# Substitutions in a nanobody interface against the cell division protein ZapA

## The site and the starting design

The surface addressed here poses a mixed chemical problem. Much of it is a helix lined with alanines, which offer a binder little to grip beyond shallow, greasy patches. Acidic side chains interrupt those patches, an arginine sits at the helix's end, and a neighboring helix adds an asparagine and a histidine. A binder must cover small nonpolar surfaces while satisfying charged and polar groups close by.

The target is ZapA from Malikia, a bacterial protein that associates with the division protein FtsZ. The binder is a nanobody, numbered sequentially along the chain shown. All structures were computed, and whether a substitution helped, hurt or made no difference to binding was likewise judged by computation, not measured.

Target sequence: MSQRNASQKLEVQIMGQSYTLSCPEGGAAALQDAVDKVDATMCAIRDAGRIKSRDRIAVLACLNIAHELGQGQAEASHQQRLGSLLERLDQALASNDSPEPATR

Starting binder sequence: QVQLQESGGGLVQPGGSLRLSCAASGSTSSILRNGWYRQAPGKQRELVAAITSDGRTNYADSVKGRFTISRDNAKNTVYLQMNSLKPEDTAVYYCTALTEDFYNLYWGQGTQVTVSS

Co-folded model of the target and the binder:
């Protein structure tokens, strides 16, 4: 029996912007942990005062998290994880009154 | 690679004080920002306090006026002075360091703070 209808919404804040994300039931803690890590990393980079672009801060946060995975994994696996995180971020931004994602 | 070790946690009565320490080792890069986060069971991890290399501080509203972050550059150590502790402050406290060379954010393993009568 599938639990495909057992999902929930999380309202989260990542570097000053709010998002409503969906996750399967039982997955909220893991998603919140990921959100907390992304938010902490992006805010730390922003607050260091050297980088102003939200897009560059987000890319650095992604690289930071990917590096933390701590393994000499194949590049394809590494870039696949980065793509997945960026895709979820783009979906969250689209639900937030359509700010355009920076793509440079 | 940077390793962070928290210390100073423990059991304390409401209204009491604790001082957390976070010693950094293995660092050859400048640390741009240090922070303290906390996570209570079943709760989100939240920023408590942060300090940048130029001395700017930031505090969560729930701890403002009670907690003070500081750092000792000679010892490569960051402190969190926690006064007027409340049961709501019970959590595992984690320190962080953001390094300049690649903007890596490092985390400690955590130290338990329990505020209970």

On the target, A40, T41, A44, I45 and A48 form the nonpolar strip, with D36, D39 and D47 as the nearby acids. R50 and I51 lie in the loop that follows, and L60, N64 and H67 belong to the neighboring helix. In the starting model, the binder's CDR1 placed L32 against A48 and R50, and R33 in a salt bridge with D47. From CDR3, E100 paired with R50, Y103 covered I45, R50, I51 and L60, and L105 packed on T41 and A44. The backbones of Y103 and L105 both hydrogen-bonded to N64.

## F102V

The first variant replaced F102, in CDR3, with valine. The phenylalanine made only a slight contact with the target's N64. In our computational screen, F102V was predicted to weaken binding, and the starting design remained the running best. The valine could not be placed with confidence, so its contacts cannot be read. Valine is smaller and lacks the aromatic ring, but so slight an original contact does not explain the loss.

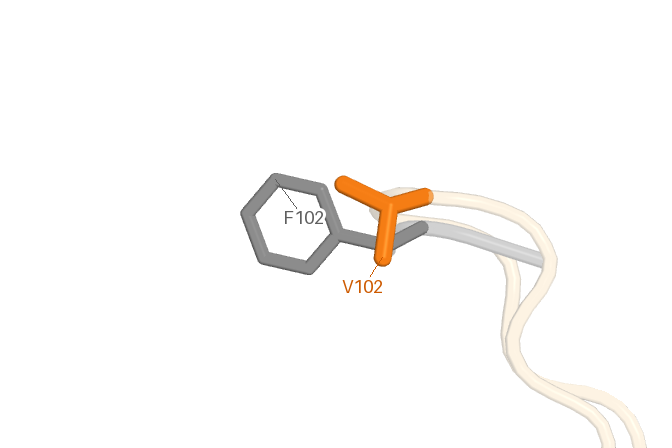
Close-up of F102V, with the old side chain in gray and the new one in orange; no target residue, which would be blue, is close enough to be drawn. These views use one predicted model apiece and draw its polar contacts as dashes; the text counts only contacts that most of the models share.

## L32Y with N104R

Two substitutions were made together. L32, in CDR1, packed on the target's A48 and R50, while N104, in CDR3, only grazed N64. What happened to predicted binding with L32Y and N104R is that it went up, and the pair was carried forward as the new running best. Y32 packed on R50, and R104 lightly touched N64 and H67. The whole pose also shifted: the binder's R33 gave up its salt bridge with D47 for a hydrogen bond to that residue's backbone and packed on A48, and Y37 moved from A40 to A44. An aromatic ring can stack well against an arginine, which may have helped at position 32, but this variant cannot divide the gain between the two substitutions.

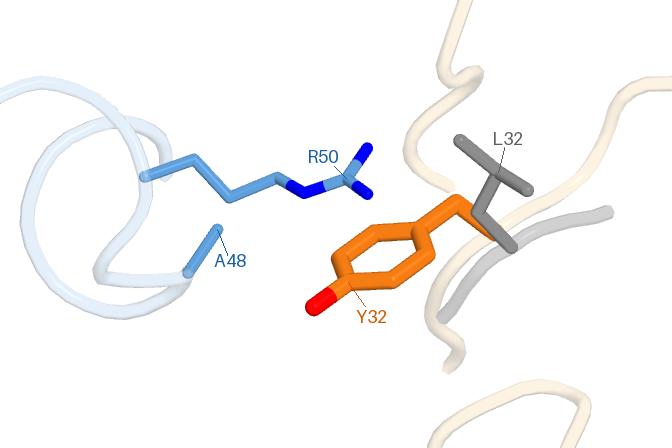
Close-up of L32Y, with the old binder laid onto the new pose and the target's A48 and R50 drawn.

## R104T

The newly introduced R104 was next replaced with threonine. The arginine's contacts with the target's N64 and H67 were light. Per the model, binding after R104T, relative to the running best, moved sharply downward, and R104 was kept. No reliable placement was obtained for T104. Threonine is much shorter than arginine and carries no charge, so lost reach toward the neighboring helix is a plausible cause, though the missing placement leaves this open.

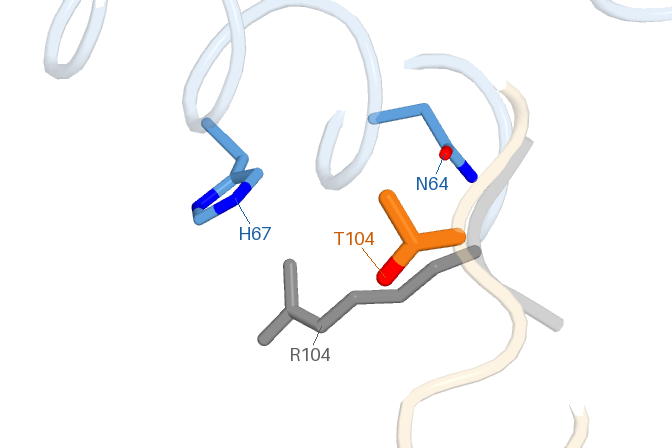
Close-up of R104T, with the target's N64 and H67 drawn.

## Y32I

This variant exchanged the CDR1 tyrosine, which packed on the target's R50, for isoleucine. Predicted binding verdict, Y32I in the binder: worsened. The running best was unchanged. I32 still packed on R50, and the pose shifted so that the binder's R33 regained its salt bridge with D47 and its packing on A44, while Y37 returned to A40. The recovered salt bridge evidently did not compensate in the model. Isoleucine is greasy but not aromatic, so the lost ring beside R50 is the likelier reason.

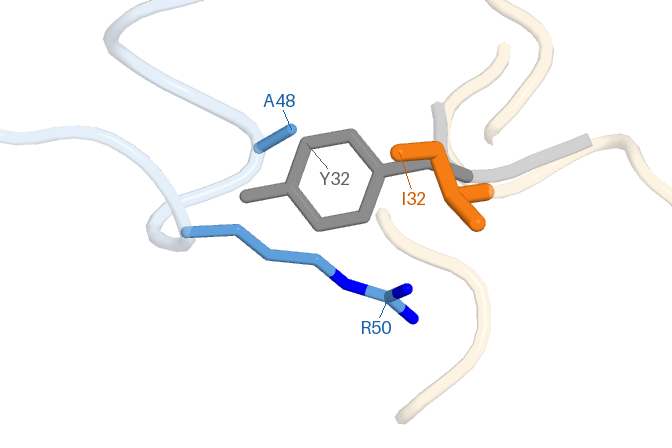
Close-up of Y32I, with the old binder laid onto the new pose and the target's A48 and R50 drawn.

## Y32A

The same tyrosine, again packed on the target's R50, was cut back to alanine. In our computational screen, Y32A was predicted to weaken binding, so Y32 stayed in the running best. A32 made only a faint contact with A48, and the packing on R50 was gone. The likely reason is size: a single methyl group cannot cover the surface that a tyrosine ring does.

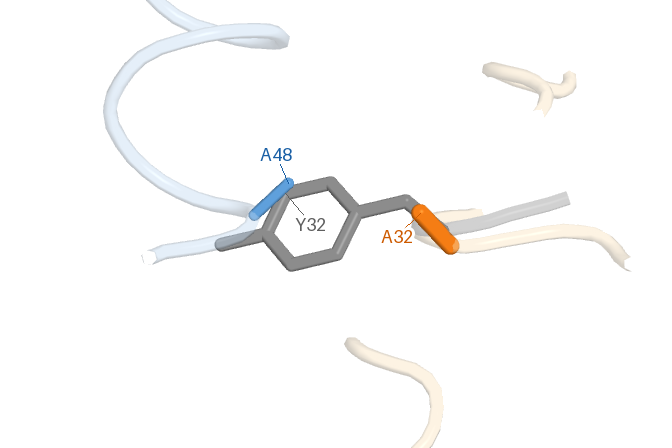
Close-up of Y32A, with the old binder laid onto the new pose and the target's A48 drawn.

## Y103G with L105H

Here two CDR3 residues changed at once. Y103 packed on the target's L60, L105 packed on T41 and A44, and the backbones of both hydrogen-bonded to N64. What happened to predicted binding with Y103G and L105H is that it went down by a wide margin, and neither substitution was retained. Neither new residue could be placed with confidence. Glycine removes a whole side chain, and histidine is more polar than the leucine that sat on the greasy strip. Either change could have contributed, and the pair does not show which mattered more.

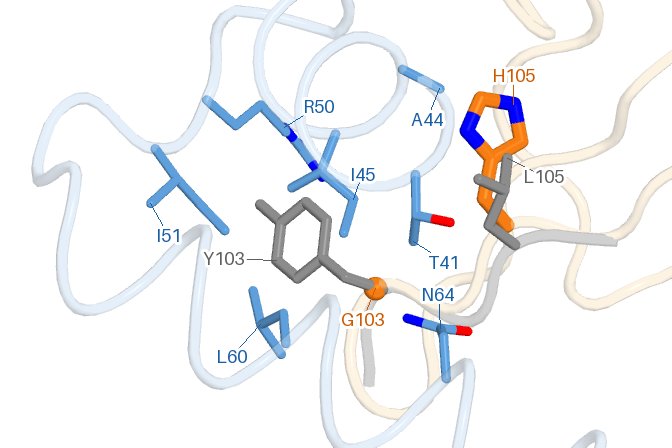
Close-up of L105H and Y103G, with the variant laid onto the earlier design's pose and the target's T41, A44, I45, R50, I51, L60 and N64 drawn.

## R33K with L105A

This variant paired a CDR1 substitution with one in CDR3. R33 hydrogen-bonded to the backbone of the target's D47 and packed on D47 and A48. L105 covered T41 and A44, with its backbone bonded to N64. Per the model, binding after R33K and L105A, relative to the running best, moved far downward, and both original residues were kept. The model gave no trustworthy position for either replacement. Lysine preserves the positive charge but not arginine's broad, flat end group, while alanine loses most of leucine's greasy bulk. Their separate shares remain unknown.

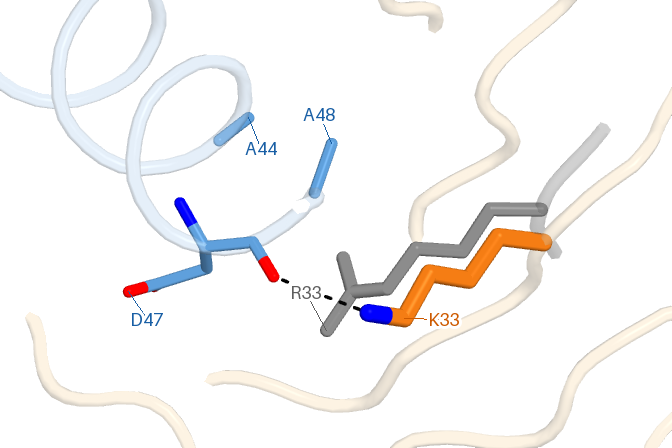
Close-up of R33K, with the target's A44, D47 and A48 drawn.

## R104F

Position 104 was revisited with phenylalanine in place of the arginine, which touched the target's N64 and H67 only lightly. Predicted binding verdict, R104F in the binder: steady. With no clear gain, R104 remained in the running best. F104 packed on H67. Its large ring probably made up for the lost charge by covering the histidine, which suggests that this position can be served by more than one kind of long side chain.

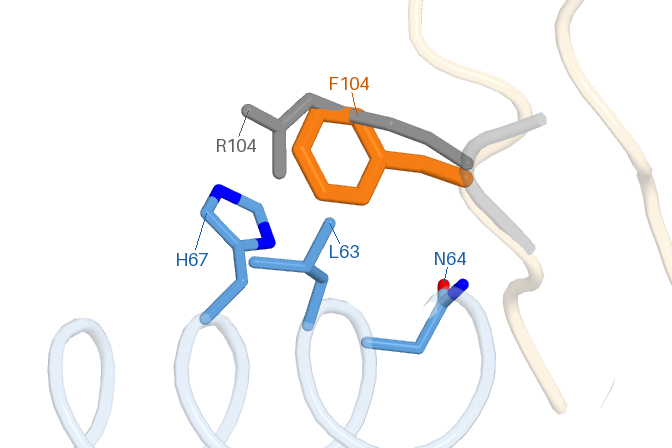
Close-up of R104F, with the target's L63, N64 and H67 drawn.

## R33Y

This time R33 alone was changed, to tyrosine. The arginine hydrogen-bonded to the backbone of the target's D47 and packed on D47 and A48. In our computational screen, R33Y was predicted to strengthen binding, and it became part of the running best. Y33 lost the hydrogen bond but still packed on D47 and A48, and the neighboring Y32 now packed on A48 as well. A likely reason is that a broad aromatic ring suits this alanine-lined surface better than a charged chain does, even beside an acid.

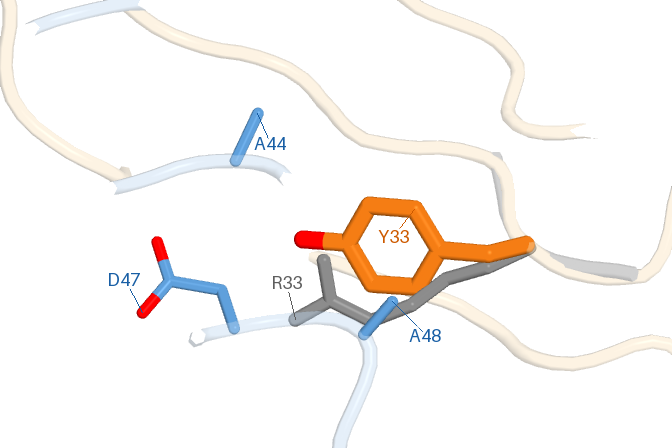
Close-up of R33Y, with the old binder laid onto the new pose and the target's A44, D47 and A48 drawn.

## Y32L

With Y33 in place, Y32 was returned to the leucine of the starting design. The tyrosine packed on the target's A48 and R50. What happened to predicted binding with Y32L is that it went down, so Y32 was retained. L32 packed on the same two residues, but the pose shifted: Y33 moved from A48 to A44, Y37 moved from A44 to A40 and lost its hydrogen bond to D47, and Q44 gained one to Q32. Since the local contacts were the same in kind, the loss of aromatic character is the likeliest local reason. The result also supports a role for L32Y in the earlier paired gain, although the surrounding design had since changed.

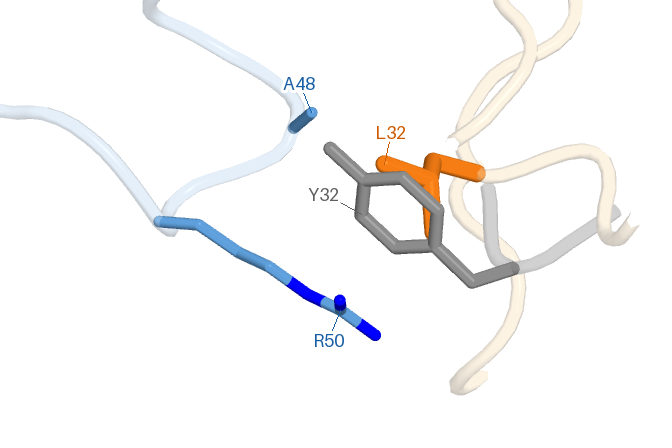
Close-up of Y32L, with the target's A48 and R50 drawn.

## R104S

The CDR3 arginine, by now packed on the target's H67, was replaced with serine. Per the model, binding after R104S, relative to the running best, moved downward, and R104 stayed. S104 made only a marginal contact with N64. Elsewhere, F102 gained packing on R50, and Y103 exchanged I51 for L63. Serine is probably too short to cover H67, which fits the losses with both small residues tried here and the steady result with phenylalanine.

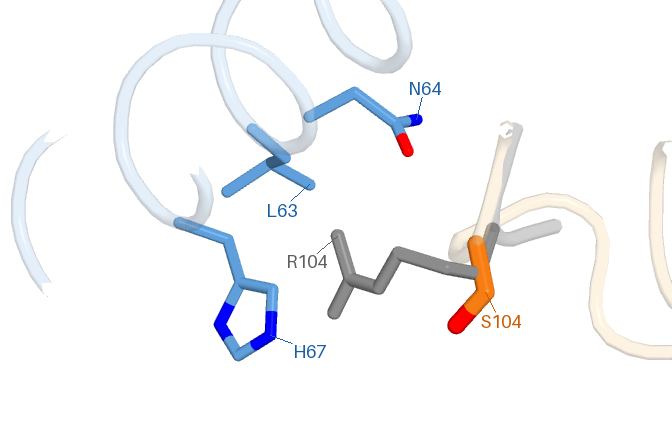
Close-up of R104S, with the target's L63, N64 and H67 drawn.

## T99S

This variant trimmed T99, a CDR3 residue with no lasting contact with the target, to serine. Predicted binding verdict, T99S in the binder: worsened. The threonine was kept. S99 had no lasting contact either, so the interface offers no explanation. The substitution removes one methyl group, and any effect on the loop itself would be conjecture.

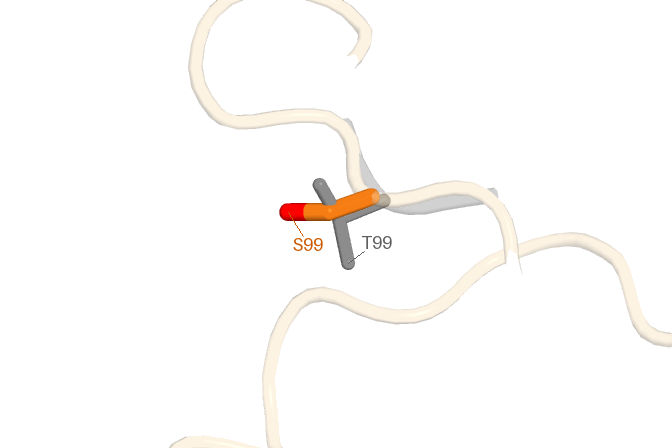
Close-up of T99S; no target residue is close enough to be drawn.

## Y32K

Y32, packed on the target's A48 and R50, was replaced with lysine. In our computational screen, Y32K was predicted to weaken binding severely, and the running best did not change. K32 held no lasting contact. Elsewhere, Q44 lost its hydrogen bond to D39, R45 its packing on A40, and L105 its backbone hydrogen bond to N64, while L98 gained packing on I45. Lysine puts a positive charge near the positive R50, so repulsion, added to the loss of the ring, is a reasonable inference.

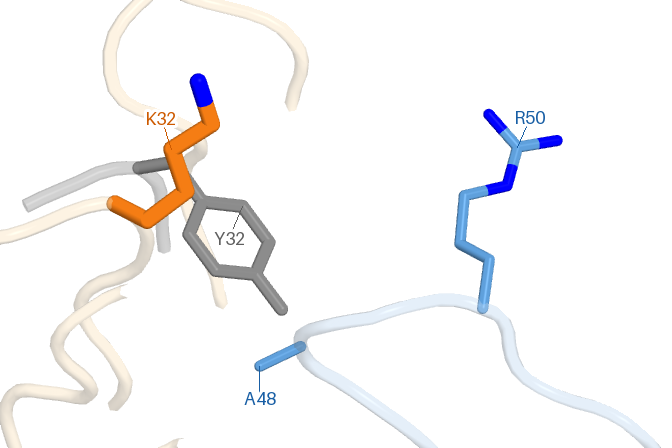
Close-up of Y32K, with the target's A48 and R50 drawn.

## Y33K

The neighboring Y33, which packed on the target's D47 and A48, was also tried as lysine. What happened to predicted binding with Y33K is that it went down by a large margin, and Y33 was retained. K33 hydrogen-bonded to the backbone of D47 and packed on A48, but no longer packed on D47. A new hydrogen bond and a charge opposite to that of D47 were apparently poor substitutes for the aromatic surface.

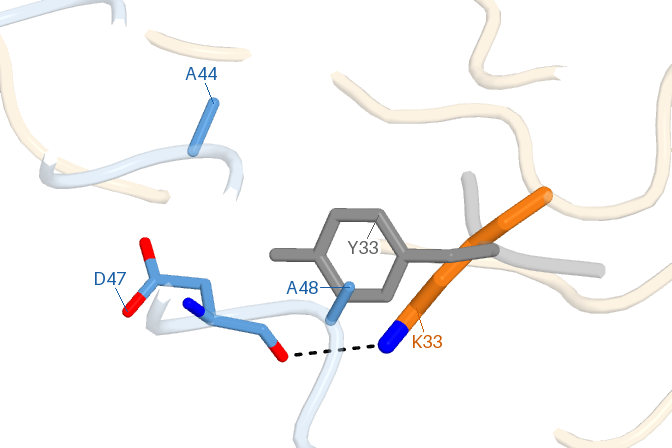
Close-up of Y33K, with the target's A44, D47 and A48 drawn.

## Y103D

In CDR3, Y103 was changed to aspartate. The tyrosine packed on the target's R50, I51 and L60, and its backbone hydrogen-bonded to N64. Per the model, binding after Y103D, relative to the running best, moved neither up nor down, and Y103 was kept. D103 held on to L60 and the backbone hydrogen bond but lost the packing on R50 and I51, and Y32 lost A48. The retained contacts may have been enough to offset the smaller side chain.

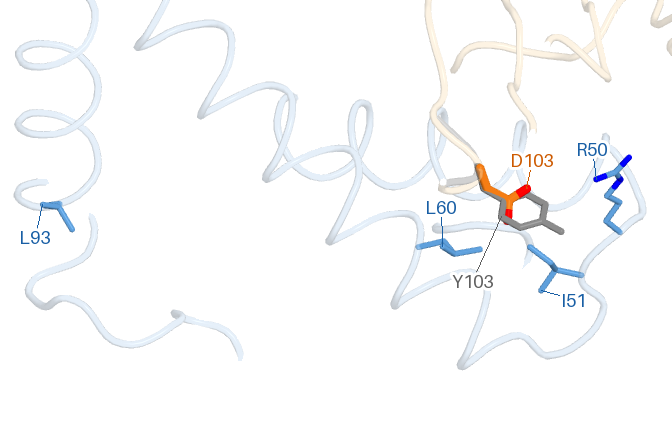
Close-up of Y103D, with the target's R50, I51, L60 and L93 drawn.

## Y33V

Y33, packed on the target's D47 and A48, was replaced with valine, a small nonpolar residue. Predicted binding verdict, Y33V in the binder: worsened, and heavily. The tyrosine stayed. V33 kept only the packing on A48, and Q44 lost its hydrogen bond to D39. Greasy character alone seems insufficient here; valine is probably too small to span both D47 and A48.

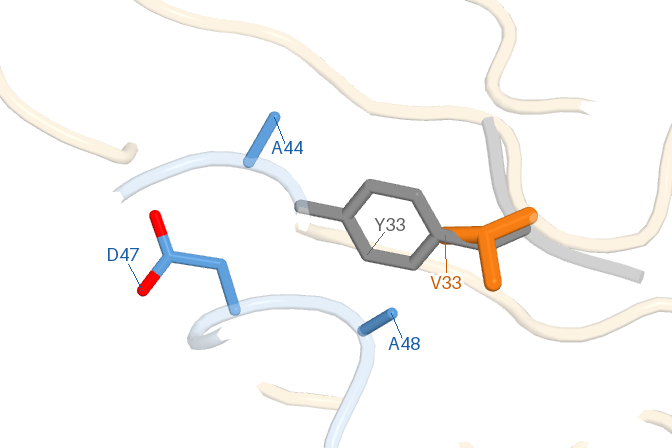
Close-up of Y33V, with the target's A44, D47 and A48 drawn.

## T52W

Attention moved to CDR2, where T52 had no lasting contact with the target. In our computational screen, T52W was predicted to strengthen binding, and the tryptophan was carried forward into the running best. W52 packed on A48 and hydrogen-bonded to that residue's backbone. The likely reason is that a large aromatic side chain, which also has a polar NH, brought an unused position into contact with the helix.

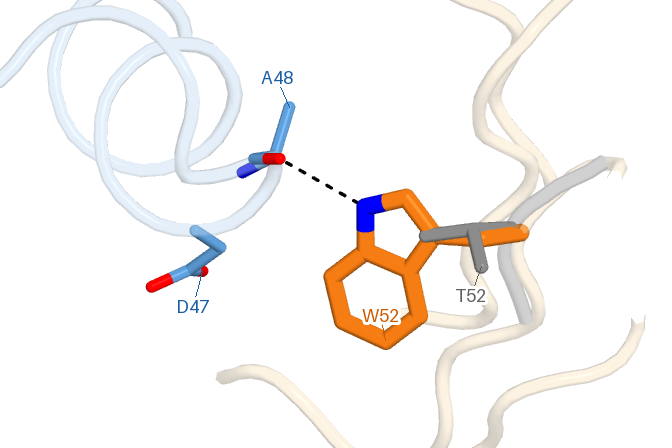
Close-up of T52W, with the target's D47 and A48 drawn.

## Y33R

With W52 present, Y33 was returned to the arginine of the starting design. The tyrosine packed on the target's D47 and A48. What happened to predicted binding with Y33R is that it went down by a wide margin, so Y33 remained. R33 packed on the same two residues, but CDR3 rearranged: E100 exchanged its salt bridge with R50 for a backbone hydrogen bond, Y103 lost R50 and I51, and F102 gained I45 and A48. The likely local reason is again that a charged chain did not replace the tyrosine's ring.

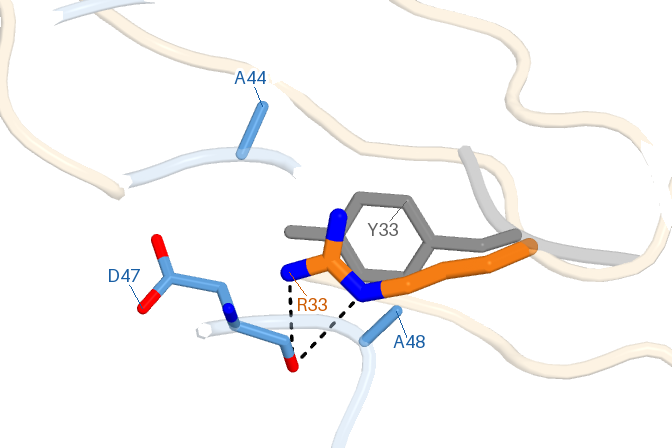
Close-up of Y33R, with the target's A44, D47 and A48 drawn.

## E100Y with L105S

Two CDR3 residues changed together. E100 packed on the target's R50 and formed a salt bridge with it, while L105 packed on T41 and A44 and its backbone hydrogen-bonded to N64. Per the model, binding after E100Y and L105S, relative to the running best, moved far downward, and neither substitution was kept. Y100 barely reached R50, and S105 retained only the backbone hydrogen bond, while L98 gained packing on A44 and I45. Loss of the opposite charge at R50 and of greasy bulk over the helix are both plausible causes, and the pair does not separate them.

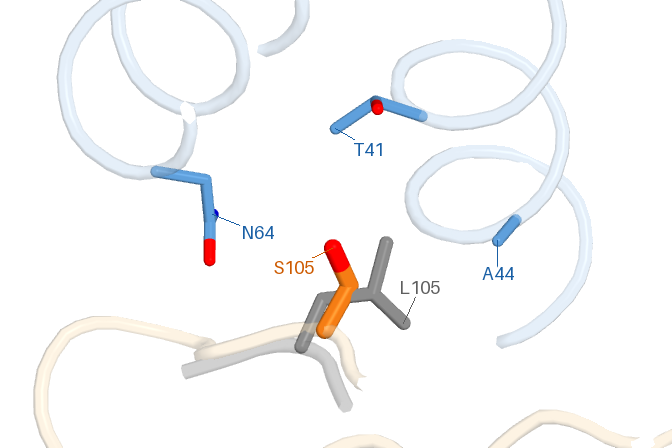
Close-up of L105S, with the target's T41, A44 and N64 drawn.

## The final design

The best design overall was therefore the T52W variant, which carries L32Y, R33Y, T52W and N104R. It was predicted to bind far better than the starting design, and its modelled interface was confident.

Final binder sequence: QVQLQESGGGLVQPGGSLRLSCAASGSTSSIYYNGWYRQAPGKQRELVAAIWSDGRTNYADSVKGRFTISRDNAKNTVYLQMNSLKPEDTAVYYCTALTEDFYRLYWGQGTQVTVSS

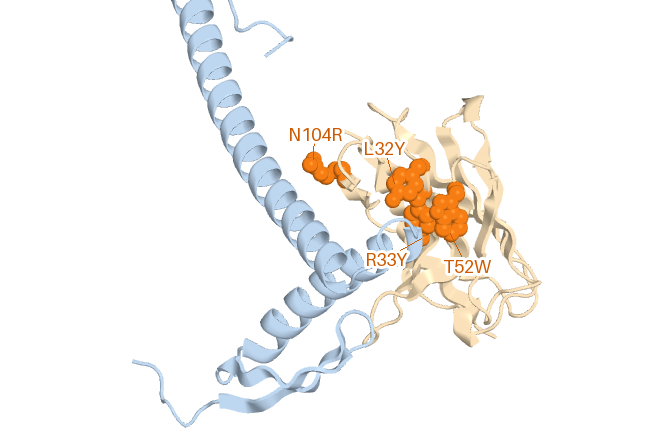
The whole final complex, with the target in pale blue, the binder in pale orange, and the side chains that differ from the start shown as orange spheres.

## What this target wants from a binder

The predictions favor aromatic side chains over the target's A48 and its surroundings. At position 32, tyrosine outranked leucine, isoleucine, alanine and lysine, probably because its ring suits R50 as well as the alanine. At position 33, tyrosine outranked arginine, and valine and lysine fared far worse than tyrosine. The acidic D47 nearby was therefore not a sufficient reason to place a positive charge there. At position 52, tryptophan added contact where threonine had none.

Toward H67, position 104 favors a long or bulky side chain. Arginine and phenylalanine ranked about equally, while serine and threonine lost ground. How much N104R contributed to the original gain remains unresolved, because it arrived together with L32Y.

Other CDR3 positions call for more caution. L105 covers T41 and A44, and every variant that replaced it with a smaller or more polar residue did far worse, but always alongside a second substitution. Keeping a greasy side chain there is sensible, not proven. The same doubt applies to E100, whose negative charge complements R50. Position 103 tolerated aspartate, so its tyrosine is not strictly required, and the failure of Y103G with L105H cannot be assigned to either residue. F102 and T99 are best left alone, although their contacts do not explain why.

Overall, the predictions favor broad aromatic coverage of the alanine-lined helix, a long side chain toward H67, and conservation of the leucine and glutamate in CDR3. They advise against lysine at positions 32 and 33, and against small side chains at 32, 33 and 104.